Engineer: The target is a helix-turn-helix domain-containing protein, with this sequence: MEYKDDDYLTTQQVAEKFSIHAQTVYRRRKAMELFPQFKSGIFMNGRRFRYKEIRDFMQFVNTPEYKQELKKRQSVIK

The starting antibody Fv, numbered sequentially along each chain, is: VH: EVQLVESGGGLIQPGGSLRLSCAASGFTFRLYLMSWVRQAPGKGLEWVSVIWTSGDTNYADSVKGRFTISRDNSKNTLYLQMSSLRAEDTAVYYCARALFYPFYYWGQGTMVTVSS VL: DIQMTQSPFTLSASVGDRVTITCRASQSVGKYLNWYQQKPGKAPKLLIYAADNLESGVPSRFSGSESGTDFTLTISSLQPEDFATYYCQQGRSYPLTFGQGTKVEIK

Analyst: Every structure and every effect of a sequence change here is inferred from computational prediction rather than measured.

Engineer: The first design changes L to R at heavy position 31, L to I at heavy 33, and A to P at light 50. Heavy L31 packs against target F38, D56, Q59 and F60, heavy L33 meets target Q37, and light A50 grazes target V76. Tighter or looser binding?

Analyst: Looser, by prediction, so the starting design stays as the template. No reliable placement emerges. A charge may sit badly against the two target phenylalanines, but any of the three mutations could be responsible.

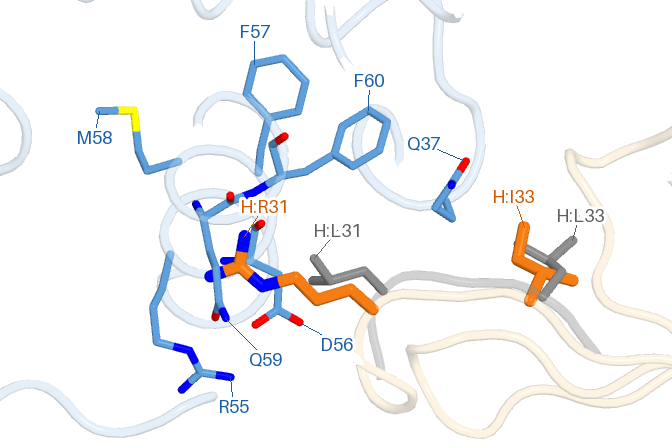
Heavy L31R and L33I laid onto the earlier pose near target Q37, D56, Q59 and F60, with old side chains gray, new ones orange and target residues blue. In every panel, a dashed line is a polar contact in that particular model; the text counts only contacts that most of the models share.

Engineer: Evaluate F to L at heavy position 103, where the phenylalanine has no consistent contact with the target.

Analyst: Predicted affinity increases, and this becomes the template. The leucine makes no steady contact either, but heavy L99 gains a backbone hydrogen bond to target R73, and light A50 settles against target S75. The effect is probably indirect, perhaps through the shape of the heavy CDR3 loop.

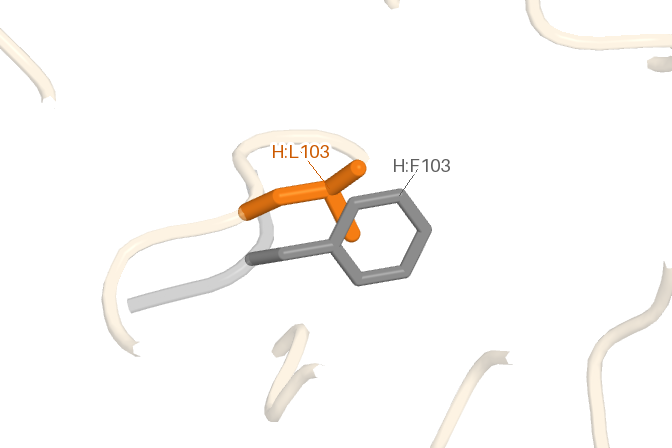
Heavy F103L, with no target residue near enough to draw.

Engineer: Besides that backbone bond, heavy L99 packs against target F35, F60 and E69. Is binding preserved with L to I at position 99?

Analyst: Yes, essentially preserved in the prediction, and the template stands. Isoleucine keeps only the E69 packing, and a few contacts elsewhere disappear. That suggests the leucine's hydrophobic contacts contribute little.

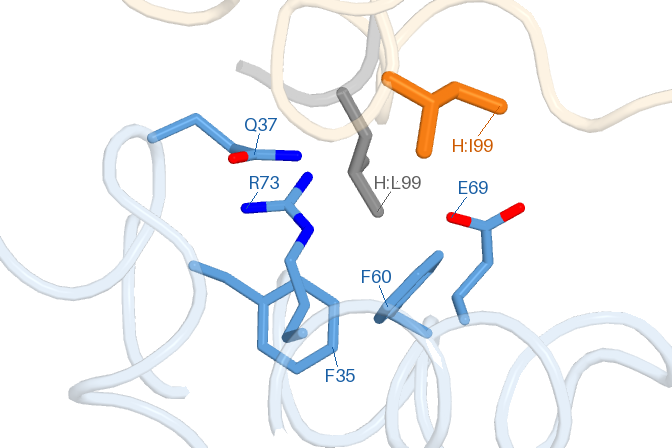
Heavy L99I with target F35, F60, E69 and R73.

Engineer: Heavy Y101 only brushes target R73 and V76. Does Y to F at position 101 weaken the hold?

Analyst: No, the modelled hold is about the same, so the template is unchanged. Phenylalanine rests on target V76, while light A50 loses target S75. The tyrosine hydroxyl seems dispensable.

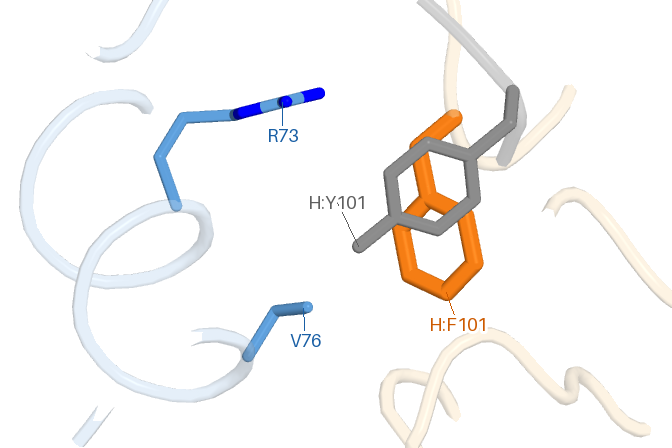
Heavy Y101F beside target R73 and V76.

Engineer: Take L to P at heavy position 33 with Y to F at light 32. The old residues lie against target Q37 and V76, respectively. Is the target bound more firmly than by the template?

Analyst: No, it is predicted to be bound far less firmly, and both mutations are dropped. The complex has no dependable pose. Proline removes a backbone hydrogen bond donor and could distort the heavy chain, though its effect can't be separated from that of the lost hydroxyl.

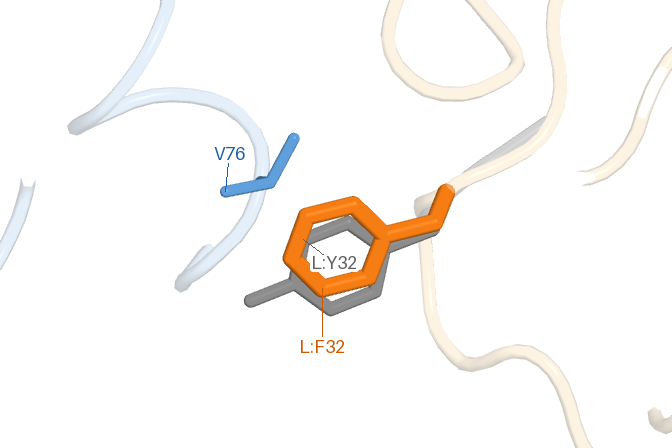
Light Y32F laid onto the earlier pose beside target V76.

Engineer: What about L to Q at heavy position 33, Y to W at heavy 101, and A to I at light 50? Heavy L33 touches target Q37, heavy Y101 skims target R73 and V76, and light A50 meets target S75 and V76. Tighter or looser?

Analyst: Much looser in the prediction, so none is kept. The binder's placement becomes uncertain. Two larger side chains might crowd target V76, or glutamine might be a poor substitute for leucine's packing.

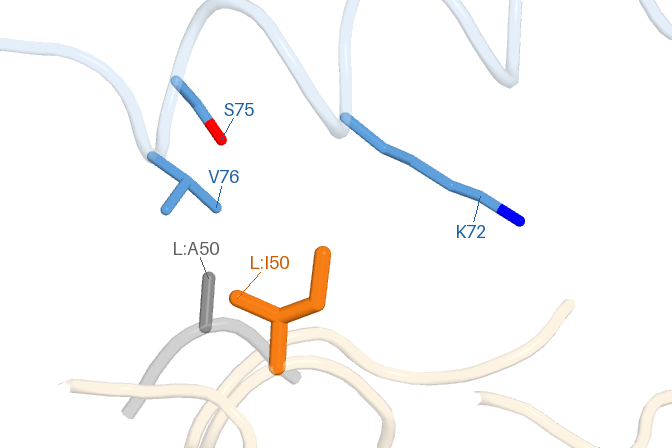
Light A50I with target K72, S75 and V76.

Engineer: Heavy Y104 lies against target K72. Assess Y to R at position 104.

Analyst: Computed affinity falls sharply, and the template keeps its tyrosine. There is no trustworthy pose to inspect, but arginine would bring a positive charge close to the target lysine, making repulsion a plausible cause.

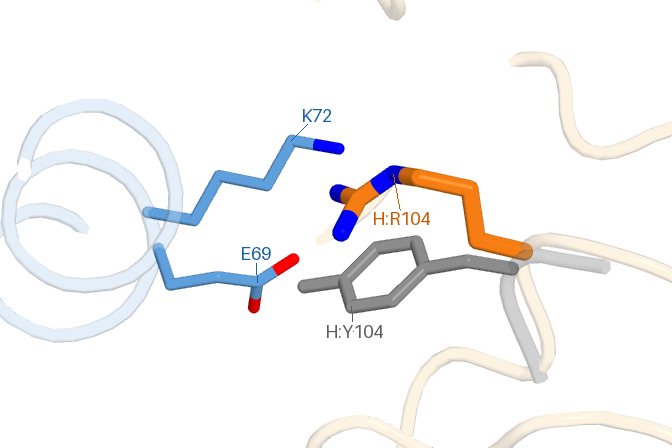
Heavy Y104R laid onto the earlier pose near target E69 and K72.

Engineer: Return to heavy L99, which packs against target F35, F60 and E69 and bonds to R73 through its backbone. Does binding survive L to S at position 99?

Analyst: It survives and is predicted to improve, giving a new template. Serine gives up the packing and forms a hydrogen bond to target E69. A small hydroxyl probably suits that carboxylate better than either leucine or isoleucine does.

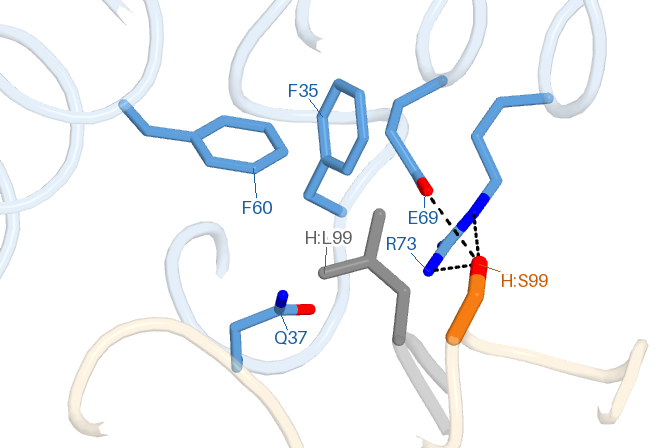
Heavy L99S with target F35, F60, E69 and R73.

Engineer: Light Y49, a framework residue, packs against target K72 and S75. Does Y to I at position 49 loosen the hold?

Analyst: Yes, the predicted hold is greatly reduced, so tyrosine stays. No convincing pose remains. A flat ring can support the long hydrocarbon stretch of a lysine, which the shorter, branched isoleucine probably cannot do here.

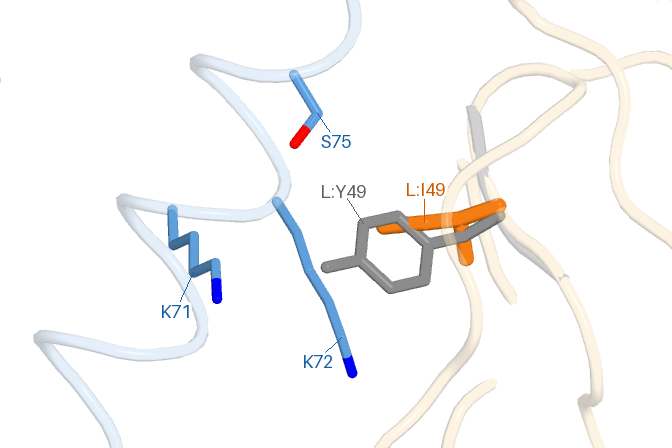
Light Y49I laid onto the earlier pose near target K71, K72 and S75.

Engineer: Consider L to K at heavy position 33 and Y to D at heavy 101, replacing residues that rest on target Q37 and V76, respectively. Is the grip firmer than the template's?

Analyst: No, the computed grip is far weaker, and the pair is discarded. The binder takes a different pose, with heavy K33 forming a salt bridge to target D56 and touching Q59, while heavy D101 just reaches target K52. The new salt bridge apparently doesn't make up for losing the earlier arrangement.

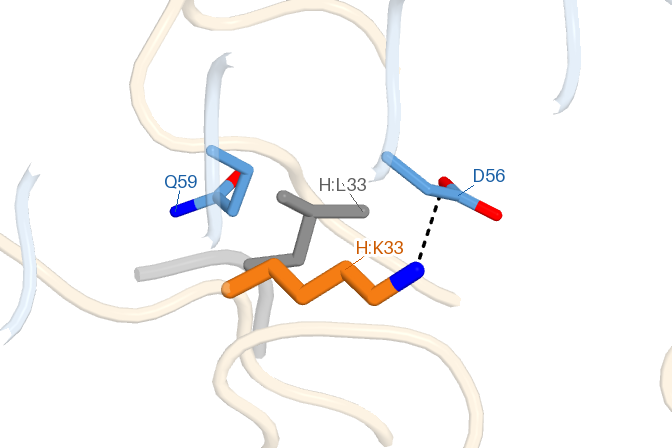
Heavy L33K with target D56 and Q59, the old binder laid onto the new pose.

Engineer: Now change L to F at heavy position 31, Y to F at heavy 32, and P to G at heavy 102. L31 contacts target F38, D56, Q59 and F60. Y32 packs against target F60 and E65 and hydrogen bonds to E65, while P102 has no stable contact. Tighter or looser?

Analyst: Tighter, as modelled, and all three enter the template. Heavy F31 keeps the leucine's partners, adding target T63 and a backbone hydrogen bond to target Q37. Heavy F32 trades its hydrogen bond for packing on target E69, and heavy G102 still has no steady partner.

Target E65 picks up packing from heavy F27 and a hydrogen bond from heavy T28, but loses its salt bridge with heavy R97. Heavy R30 loses both a salt bridge to target D56 and its nearness to the like-charged target R55. Broader aromatic packing may explain the gain, though no single mutation can be credited.

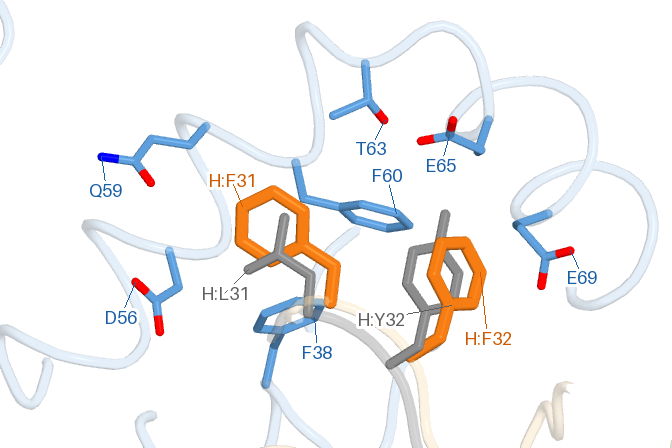
Heavy L31F and Y32F with target F38, D56, Q59, F60, T63, E65 and E69.

Engineer: Heavy F100 sits against target P36. What does F to V at position 100 do to affinity?

Analyst: There is no discernible predicted effect, so phenylalanine stays. Valine still reaches the proline, although heavy S99 loses a backbone hydrogen bond to target R73. A modest hydrophobic side chain seems sufficient.

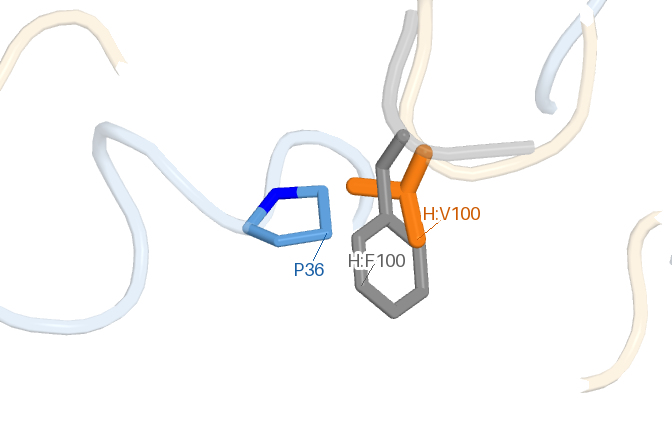
Heavy F100V beside target P36.

Engineer: Take T to S at heavy position 28, W to Y at heavy 52, and R to L at light 92. Heavy T28 hydrogen bonds to target E65, heavy W52 covers target P36 and Q37, and light R92 has no regular partner. Is binding preserved?

Analyst: No, predicted binding is much reduced, and the template stands. Heavy S28 bonds to target E65 through both side chain and backbone, and light L92 makes no steady contact. Heavy Y52 loses the tryptophan's contacts, and heavy F31 comes off target F38. That points toward position 52, without isolating it.

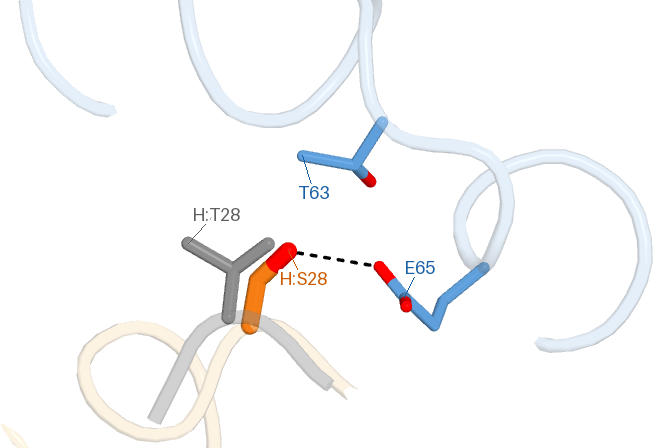
Heavy T28S beside target T63 and E65.

Engineer: Combine W to Y at heavy position 52 with Y to A at heavy 104 and Y to S at light 32. The old residues pack against target P36 and Q37, target K72, and target V76, respectively. Does the hold suffer?

Analyst: Yes, the modelled hold is reduced, so none carries forward. Heavy Y52 and light S32 have no lasting contacts, and heavy A104 hardly reaches target K72. Heavy T28 gains target T63 and heavy Y101 gains target V76, among other shifts, but these apparently can't offset shrinking three aromatic side chains.

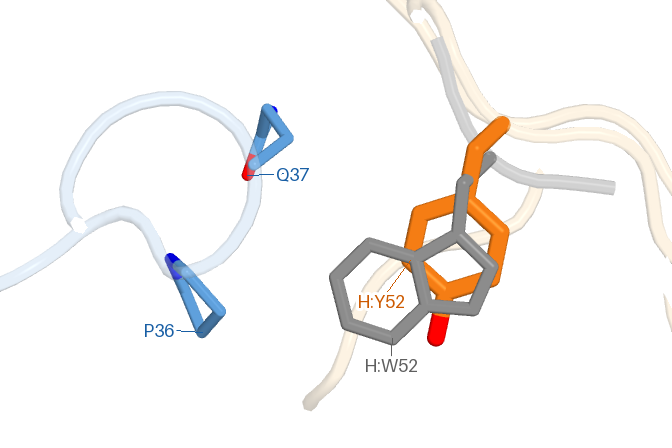
Heavy W52Y with target P36 and Q37.

Engineer: And W to Y at heavy position 52 alone, replacing the ring over target P36 and Q37? Is the target held more firmly than by the template?

Analyst: No, far less firmly in the prediction, so tryptophan stays. Tyrosine again makes no steady contact, heavy F31 loses target F38, and heavy S99 loses its backbone bond to target R73. This mutation alone is enough for a large loss, probably because tryptophan's broad double ring covers a surface that tyrosine cannot.

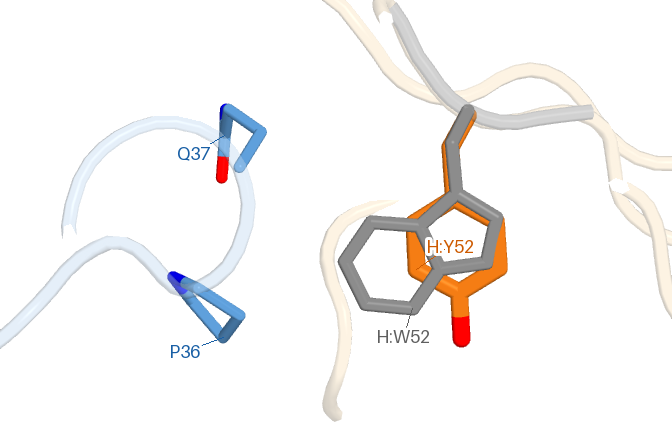
Heavy W52Y as a single mutation, beside target P36 and Q37.

Engineer: Pair Y to A at heavy position 104 with N to H at light 53. Heavy Y104 packs against target K72, and light N53 just brushes target S75. Tighter or looser?

Analyst: Tighter, by prediction, and both join the template. Light H53 hydrogen bonds to the backbone of target S75 and packs against S75 and V76, while heavy A104 only grazes target K72. Heavy Y101 and light Y49 gain target V76, and heavy T28 gains target T63, though a few other contacts fade.

Histidine's ability to pack and hydrogen bond at once may help, but neither mutation is isolated. Since alanine is tolerated at heavy 104, arginine's problem there is probably its charge or bulk rather than the missing ring.

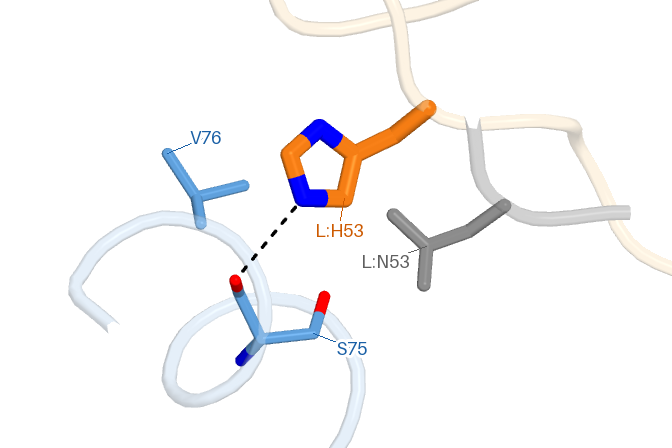
Light N53H with target S75 and V76.

Engineer: Which design is best overall?

Analyst: That one, predicted to bind far better than the start, with a confidently modelled interface. It carries heavy F31, F32, S99, G102, L103 and A104, plus light H53. Its sequence is: VH: EVQLVESGGGLIQPGGSLRLSCAASGFTFRFFLMSWVRQAPGKGLEWVSVIWTSGDTNYADSVKGRFTISRDNSKNTLYLQMSSLRAEDTAVYYCARASFYGLAYWGQGTMVTVSS VL: DIQMTQSPFTLSASVGDRVTITCRASQSVGKYLNWYQQKPGKAPKLLIYAADHLESGVPSRFSGSESGTDFTLTISSLQPEDFATYYCQQGRSYPLTFGQGTKVEIK

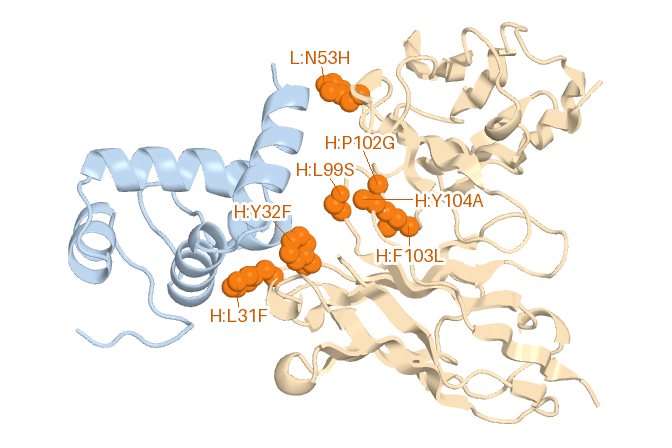
The whole final complex, with the target pale blue, the binder pale orange and side chains that differ from the start as orange spheres.

Engineer: What does this target want from a binder?

Analyst: The predictions favor aromatic packing across its helices. Heavy W52 covers target P36 and Q37, supported by heavy L33 and a hydrophobic residue at heavy 100. Phenylalanines at heavy 31 and 32 cover the region around target F60. Light Y49, a ring at heavy 101 and light H53 together engage target K72, S75 and V76.

Polar partners complete the modelled interface: heavy T28 with target E65, heavy R30 with target Q59, heavy R97 with target E69, and light E55 with target K72. Small, polar serine is favored at heavy 99, although its hydrogen bond to target E69 isn't evident in the final complex.

The predictions argue against tyrosine at heavy 52, isoleucine at light 49 and arginine at heavy 104. Replacing heavy L33 also looks risky, since every such design fares worse, though always alongside other mutations.